Edits to a nanobody directed at a phage coil-containing protein

The target is a coil-containing protein from an unclassified member of the Caudoviricetes, the tailed phages, and the sequence used may represent one domain of it. The site consists mostly of β-strands, with adjoining loops and a small part of a helix. The binder is a 120-residue nanobody (VHH). All structures and binding outcomes are computational predictions, and none has been checked by experiment.

Target sequence: MSKDYKITTNIPHFNLTRFSGGISKGVCLNITKYVSYYESHGLRLTYKEVLQLKESMINFLRNNKGSEEACYQLEKGFTLETKHVKTLITDLHIYLNDPIHK

Starting nanobody: QVKLQQSGGGLVQPGGSLRLSCAASESISSIDTLGWYRQAPGNQRELVATISRDGRIDYADSVKGRFTISRDNAKNTVYLQMNNLEPGDTAVYYCNLEEWESRKWYVFYWGQGTQVTVSS

Modelled complex:
């Protein structure tokens, strides 16, 4: 549960990592924005939860496509700018298509 | 907010030993996972060792048999004993406490980092 493998992302203050291993396969969305030097937060998402997040973000883009200032609301008050939502969707798509899920 | 204070690093010759300490500002007896990570320049932070609440211990393959993680709950301190050090062990070492708020939300608390340099 404490082991991480990183997936590189170009989103400021966010990192994607994936767990290796059988039954607990998932991805960690590490959130570094709004944290102290000594504390970081994140979400561990199962494969199904990554699909749900991707779908939610796609719906966000569809519903707000005229606004570059709109922000996607993550849980616990963390937000993601519209321009970075597209980047995250791409990174999650890469994760979802990784052969490790076989 | 948990604060972690590290000590014990330094410069050592190959084959030498160091003991790293990490004192927590709060009780560690209920912490889900305690660990040590390291980061060499230009690399991402990598796992070295963990010890779970139930006592399960895990090591990176590169340090097995040379490093030992331990905890002292009475002192709120986690240790890393590093023996037979190699130049490839040179890095900044970070202690880490992992708390799970729910099945999917986690908080990692990190120490300030301790430089370990292994050179002849």
């Amino acid at each position: 549960m404490s082991k991480d493998y990183k997936i590189t992302t170009n989103i400021p203050h966010f990192n994607l990592t994936r767990f290796s291993g059988g039954i607990s396969k998932g991805v960690c969305l590490n959130i570094t924005k709004y944290v102290s030097y000594y504390e970081s937060h994140g979400l561990r998402l199962t494969y199904k939860e990554v699909l749900q997040l991707k779908e939610s973000m796609i719906n966000f883009l569809r519903n707000n496509k005229g606004s570059e200032e709109a922000c996607y609301q993550l849980e616990k008050g963390f937000t993601l700018e519209t321009k970075h939502v597209k980047t995250l969707i791409t990174d999650l798509h890469i994760y979802l298509n990784d052969p490790i899920h076989k | 907010q948990v604060k972690l204070q590290q000590s014990g690093g330094g410069l050592v010759q190959p084959g030498g030993s160091l003991r790293l300490s990490c004192a927590a500002s709060e009780s560690i007896s209920s912490i889900d996972t305690l660990g040590w990570y390291r980061q060499a320049p230009g690399n991402q932070r990598e796992l070295v060792a963990t010890i779970s609440r139930d006592g399960r211990i895990d090591y990176a393959d590169s340090v097995k048999g040379r490093f030992t993680i331990s905890r002292d709950n009475a002192k709120n301190t986690v240790y890393l004993q590093m023996n037979n050090l190699e130049p490839g062990d040179t890095a900044v070492y970070y202690c880490n406490l992992e708390e799970w708020e729910s099945r999917k939300w986690y908080v990692f608390y990190w120490g300030q980092g301790t430089q370990v340099t292994v050179s002849s």

Residues are numbered sequentially along each chain, without an antibody numbering scheme. In the starting model, nanobody CDR3 and the framework residue after it lie along a target strand, with backbone hydrogen bonds from binder K104, Y106, F108 and W110 to target R44, G42, S40 and Y38, respectively. Each design below is made from, and compared with, the working design, meaning the best one so far.

1. For the CDR3 edit K104D, predicted binding is weakened relative to the working design. The original lysine rests against target L43, hydrogen-bonds through its backbone to target R44 and forms a salt bridge with target E75. The aspartate cannot be placed with confidence, so its contacts are unknown. A short, negative side chain is plausibly a poor match for a region containing target E49 and E75. The lysine is kept.

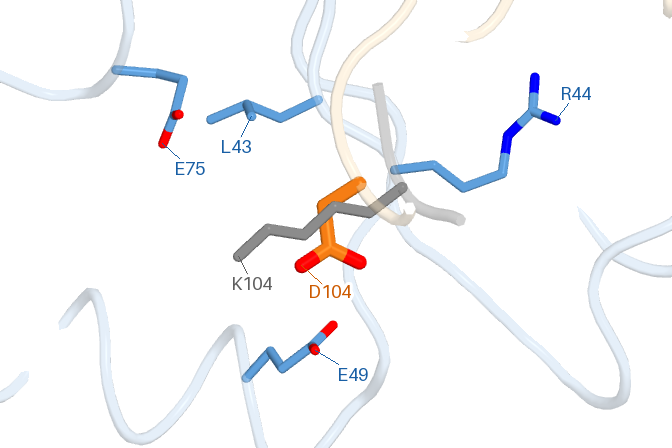
K104D near target L43, R44, E49 and E75, with the old side chain in gray, the new one in orange and target residues in blue. In every panel, a dashed line is a polar contact in that particular model; the text follows the consensus of the predictions, so the two can differ.

2. With D58E in place in CDR2, predicted binding stays level. The aspartate forms a salt bridge with target K3. Glutamate, one methylene longer, instead lies against target M1 and hydrogen-bonds to the backbone of target S2. This looks like an even exchange of contacts at the target's N-terminus, and the edit is not retained.

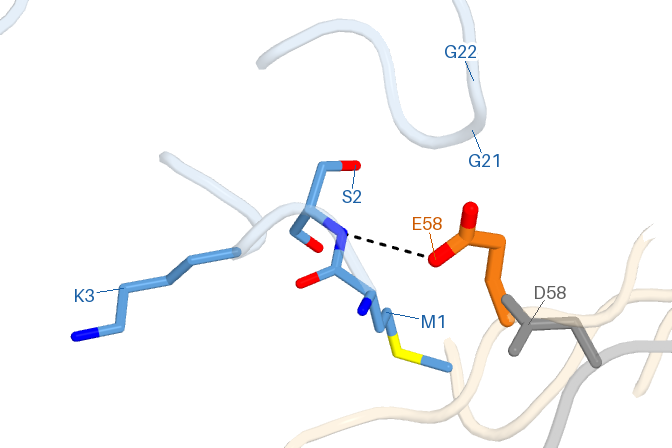
D58E beside target M1, S2 and K3.

3. The binder is changed by W105I and Y106H, both in CDR3, with no net effect on predicted binding. The tryptophan contacts target I31, G42, L43, E75, K76 and F78 and hydrogen-bonds to E75, whereas isoleucine reaches only E75. The tyrosine contacts target C28, G42 and L43 and hydrogen-bonds to target N30. Histidine keeps only the packing and backbone hydrogen bond at G42. Binder E101 also loses its salt bridge with target K76. The contacts do not explain why so many losses cost so little, and neither edit is carried forward.

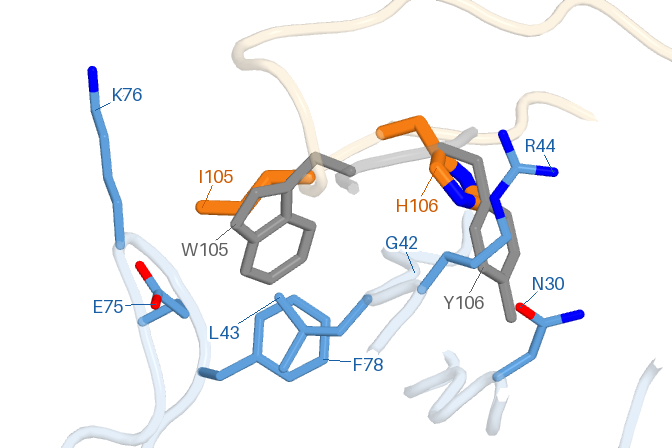
W105I and Y106H among target N30, G42, L43, E75, K76 and F78.

4. The model suggests that Y106F alone leaves affinity for the target higher than before. Removing the hydroxyl ends the hydrogen bond to target N30, and the pose shifts. The phenyl ring lies against target N30, T32, G42, L43 and R44, while the backbone bond to G42 persists. Binder E98 gains a salt bridge with target R44, binder K104 loses contact with target L43, and binder W105 loses its hydrogen bond to target E75. A ring with no polar group to satisfy may settle more readily across these strands, although the new salt bridge could also contribute. This becomes the working design.

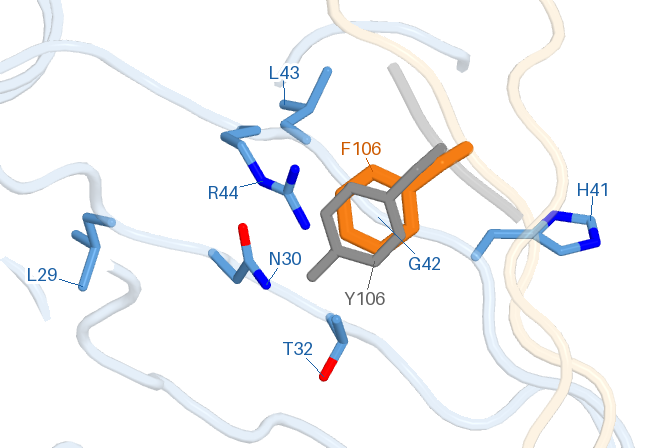
Y106F against target N30, T32, G42, L43 and R44.

5. For K104R, predicted binding is unchanged relative to the working design. In the shifted pose, the lysine lies against target E49 and forms salt bridges with both E49 and target E75. Arginine preserves these interactions and the backbone bond to target R44, and adds a contact with target L45. Either long, positive side chain appears to suit this acidic region, and lysine stays.

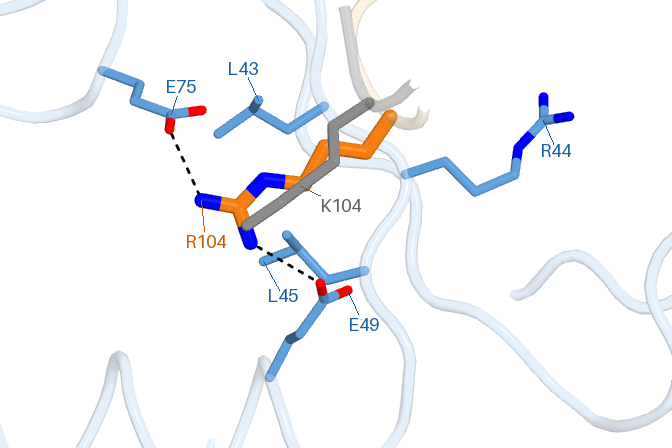
K104R with target R44, L45, E49 and E75.

6. With R56Y in place in CDR2, computed binding holds steady. Arginine and tyrosine each only graze target G22, although binder K104 regains its contact with target L43. With so little surface engaged at position 56, exchanging a charge for an aromatic ring seems to matter little. The edit is set aside.

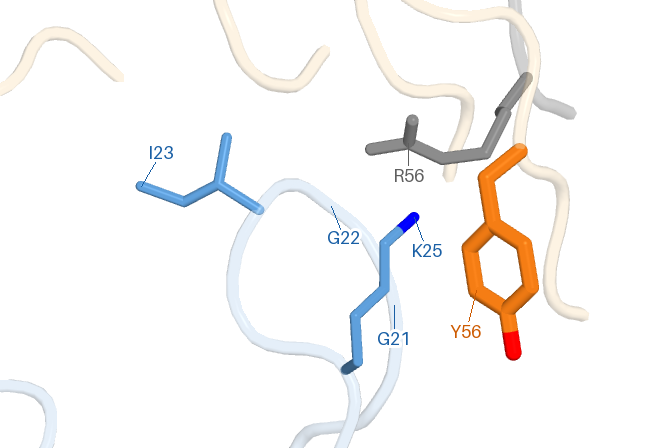
R56Y near target G22 and K25.

7. The binder is changed by F108Q in CDR3, and what follows for predicted binding is enhancement. The phenylalanine engages the target only through a backbone hydrogen bond with S40. Glutamine keeps that bond and adds another to the same serine. Elsewhere, binder K104 loses its salt bridge with target E75, and binder W105 loses contact with target K76. A polar amide may suit this position better than a hydrophobic ring that finds no target surface to cover. F108Q joins Y106F in the working design.

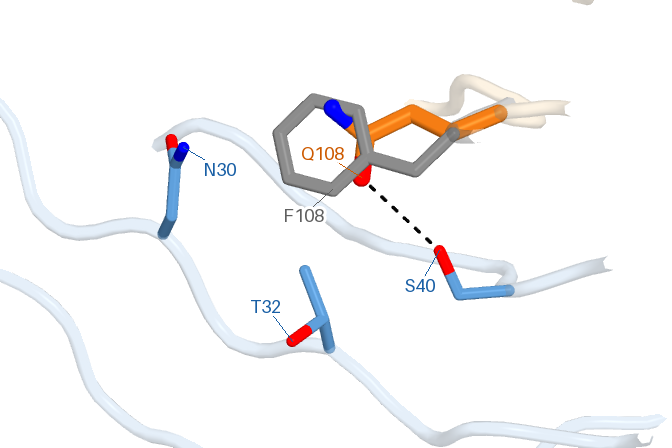
F108Q beside target N30, T32 and S40.

8. The model suggests that K104E leaves affinity lower than before. The lysine now lies against target L45 and E49. Glutamate retains the L45 contact and the backbone bond to target R44, but brings a negative charge close to E49. Because the backbone pairing survives, charge repulsion is the likely cause, in keeping with the earlier result for aspartate. The working design keeps K104.

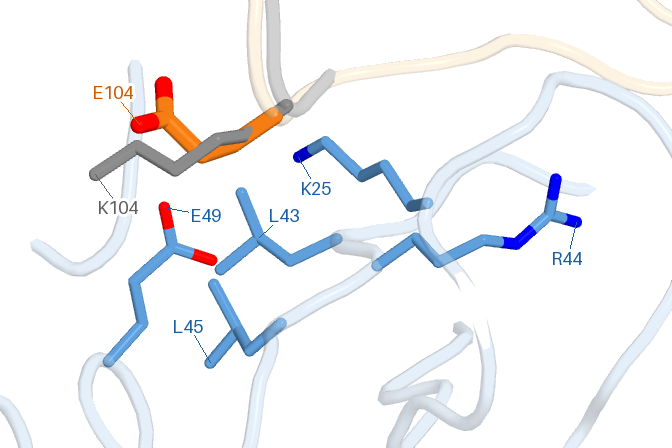
K104E near target R44, L45 and E49.

9. For the CDR2 edit S52G, predicted binding is the same as in the working design. Neither serine nor glycine makes a persistent contact with the target. Binder D61 picks up a contact with target M1, apparently too peripheral to matter. The serine is kept.

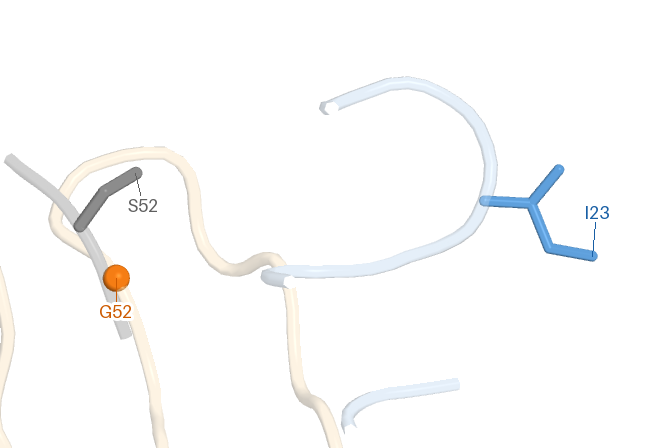
S52G with target I23 nearby.

10. With Y109I in place in CDR3, predicted binding stays level. Tyrosine and isoleucine both rest against target E39. The contact therefore seems to need neither an aromatic ring nor a hydroxyl, since a branched aliphatic side chain serves equally well. The edit is not adopted.

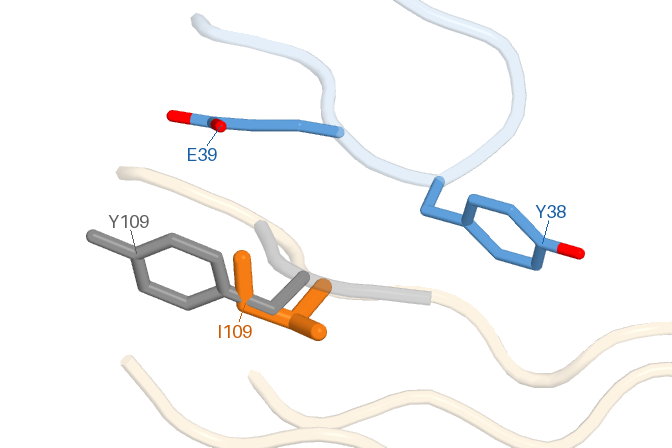
Y109I beside target Y38 and E39.

11. The binder is changed by S102V and F106H, both in CDR3, and a large impairment of predicted binding follows. Position 102 has no lasting target contact as either serine or valine. At 106, histidine keeps the backbone bond to target G42, adds another hydrogen bond to that residue's backbone and still touches G42 and L43. It gives up the phenylalanine's contacts with target N30, T32 and R44, and binder V107 loses contact with target E39. The smaller, more polar ring may cover this surface poorly. However, histidine was tolerated in design 3, where it replaced tyrosine in a different background, and valine could alter the loop's shape, so the loss cannot be assigned to one edit. Both are discarded.

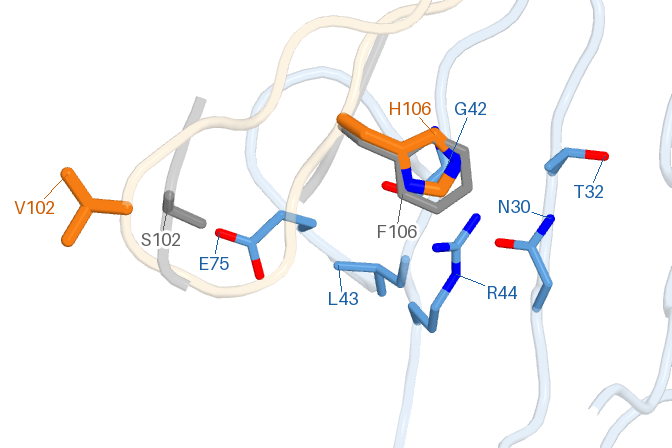
S102V and F106H with target N30, T32, G42, L43 and R44.

12. The model suggests that R56S and K104R together leave affinity where it was. In the current working design, binder R56 hydrogen-bonds to the backbone of target G22 but sits near the like charge of target K25. Serine removes both the bond and the repulsion. At 104, arginine keeps the L45 contact and R44 backbone bond on the target, and trades contact with E49 for contact with L43 and a salt bridge with E75. The result agrees with the neutral single edits at these positions, and neither edit is retained.

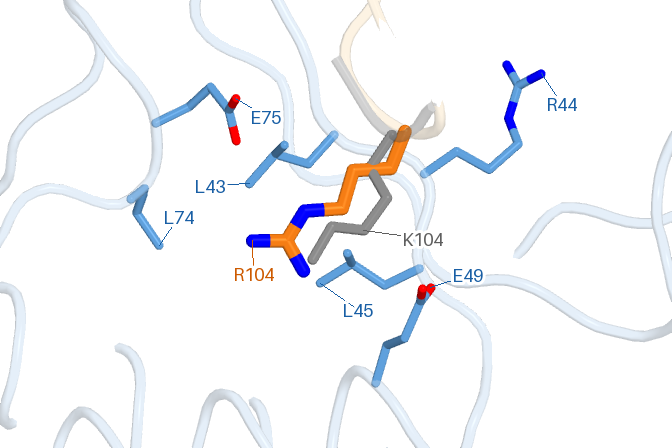
K104R among target L43, R44, L45, E49 and E75.

13. For the CDR2 edit Y59I, computed binding is unchanged relative to the working design. Neither side chain has a stable contact with the target, which probably accounts for the lack of effect. The tyrosine remains.

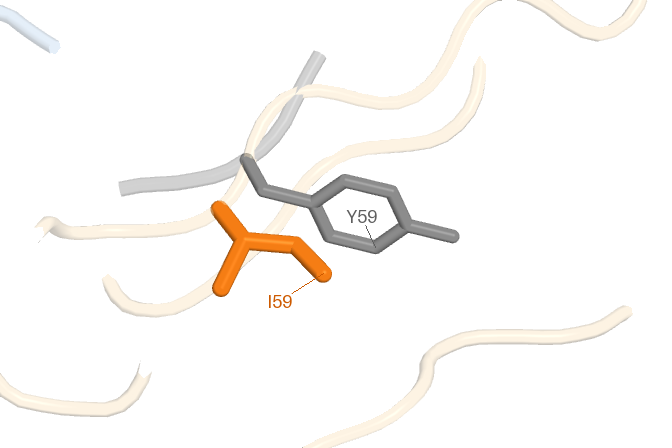
Y59I, with no target residue close enough to be drawn.

14. With R103N in place in CDR3, predicted binding neither rises nor falls. Although the arginine forms a salt bridge with target E49 in the starting model, it has no consistent contact in the current working design, and asparagine makes none either. Its charge appears dispensable in this background. The edit is not carried forward.

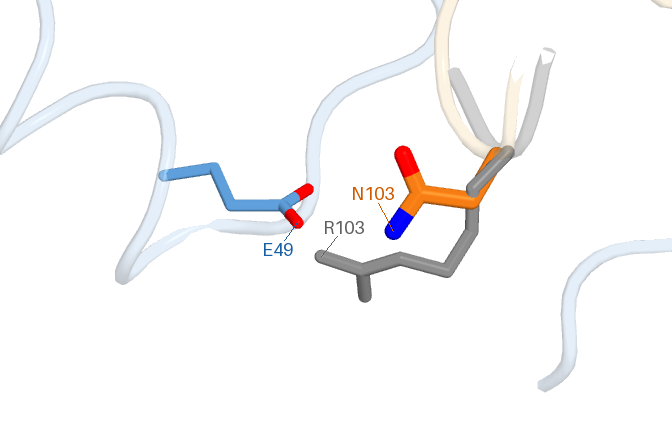
R103N near target E49.

15. The binder is changed by E99K and W105F, both in CDR3, and predicted binding is enhanced. Position 99 makes no sustained target contact with either charge. At 105, tryptophan lies against target H41, G42, L43, E75 and F78, while the smaller phenylalanine keeps H41, L43 and E75. Binder F106 also loses contact with target N30, and binder Q108 loses its additional hydrogen bond to target S40. These losses do not explain the gain. A better fit of the smaller ring and a longer-range effect of the charge reversal are both possible, but neither edit is tested alone. Both enter the working design.

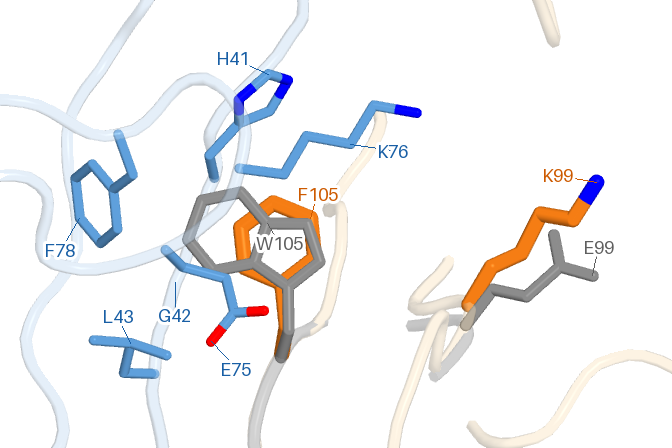
E99K and W105F with target H41, G42, L43, E75 and F78.

16. The model suggests that Y109K leaves affinity about where it was. Lysine rests against target E39, as tyrosine does, and also forms a salt bridge with it. The attraction may be offset by the cost of removing water from the two charges. The working design keeps Y109.

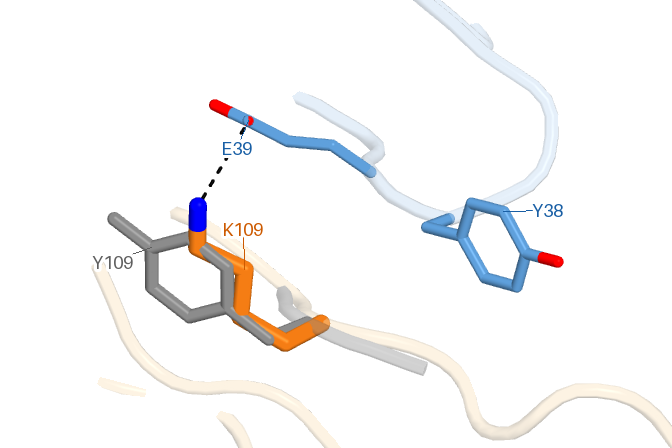
Y109K beside target Y38 and E39.

The best design overall is the one from design 15, which carries E99K, W105F, Y106F and F108Q. Its predicted binding is far better than that of the starting nanobody, and its interface is modelled with moderate confidence.

Final nanobody: QVKLQQSGGGLVQPGGSLRLSCAASESISSIDTLGWYRQAPGNQRELVATISRDGRIDYADSVKGRFTISRDNAKNTVYLQMNNLEPGDTAVYYCNLEKWESRKFFVQYWGQGTQVTVSS

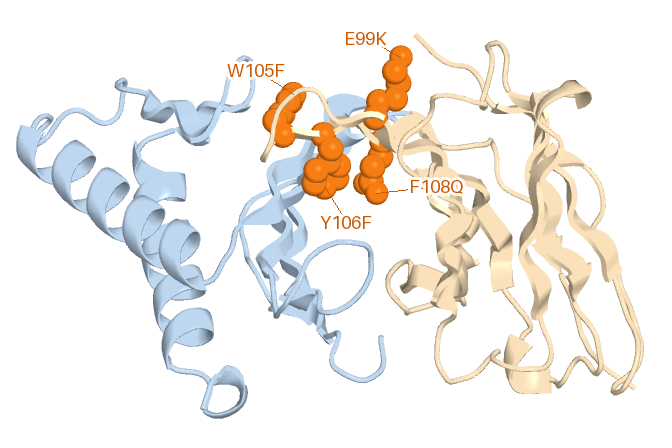
The final complex, with the target in pale blue, the binder in pale orange and side chains that differ from the start as orange spheres.

The predictions favor a binder whose CDR3 pairs with the target strand from Y38 to R44, through the backbone of binder positions 104, 106, 108 and 110. They favor phenylalanine at 106, spread over target T32, G42, L43 and R44, and a long, positive side chain at 104, near target E49 and E75. Glutamine is preferred to phenylalanine at 108, although its extra hydrogen bond does not persist in the final model. Phenylalanine at 105, against target H41, L43 and E75, is favored in combination with K99. Binder E98 and W100 at target R44, V107 at target E39 and H41, and W110 at target Y34 and Y38 also support the modelled interface, but were not varied.

The predictions argue against an acidic residue at binder position 104 and strongly against combining V102 with H106. They are indifferent to the substitutions tried at 52, 56, 58, 59, 103 and 109, even one that adds a salt bridge to target E39.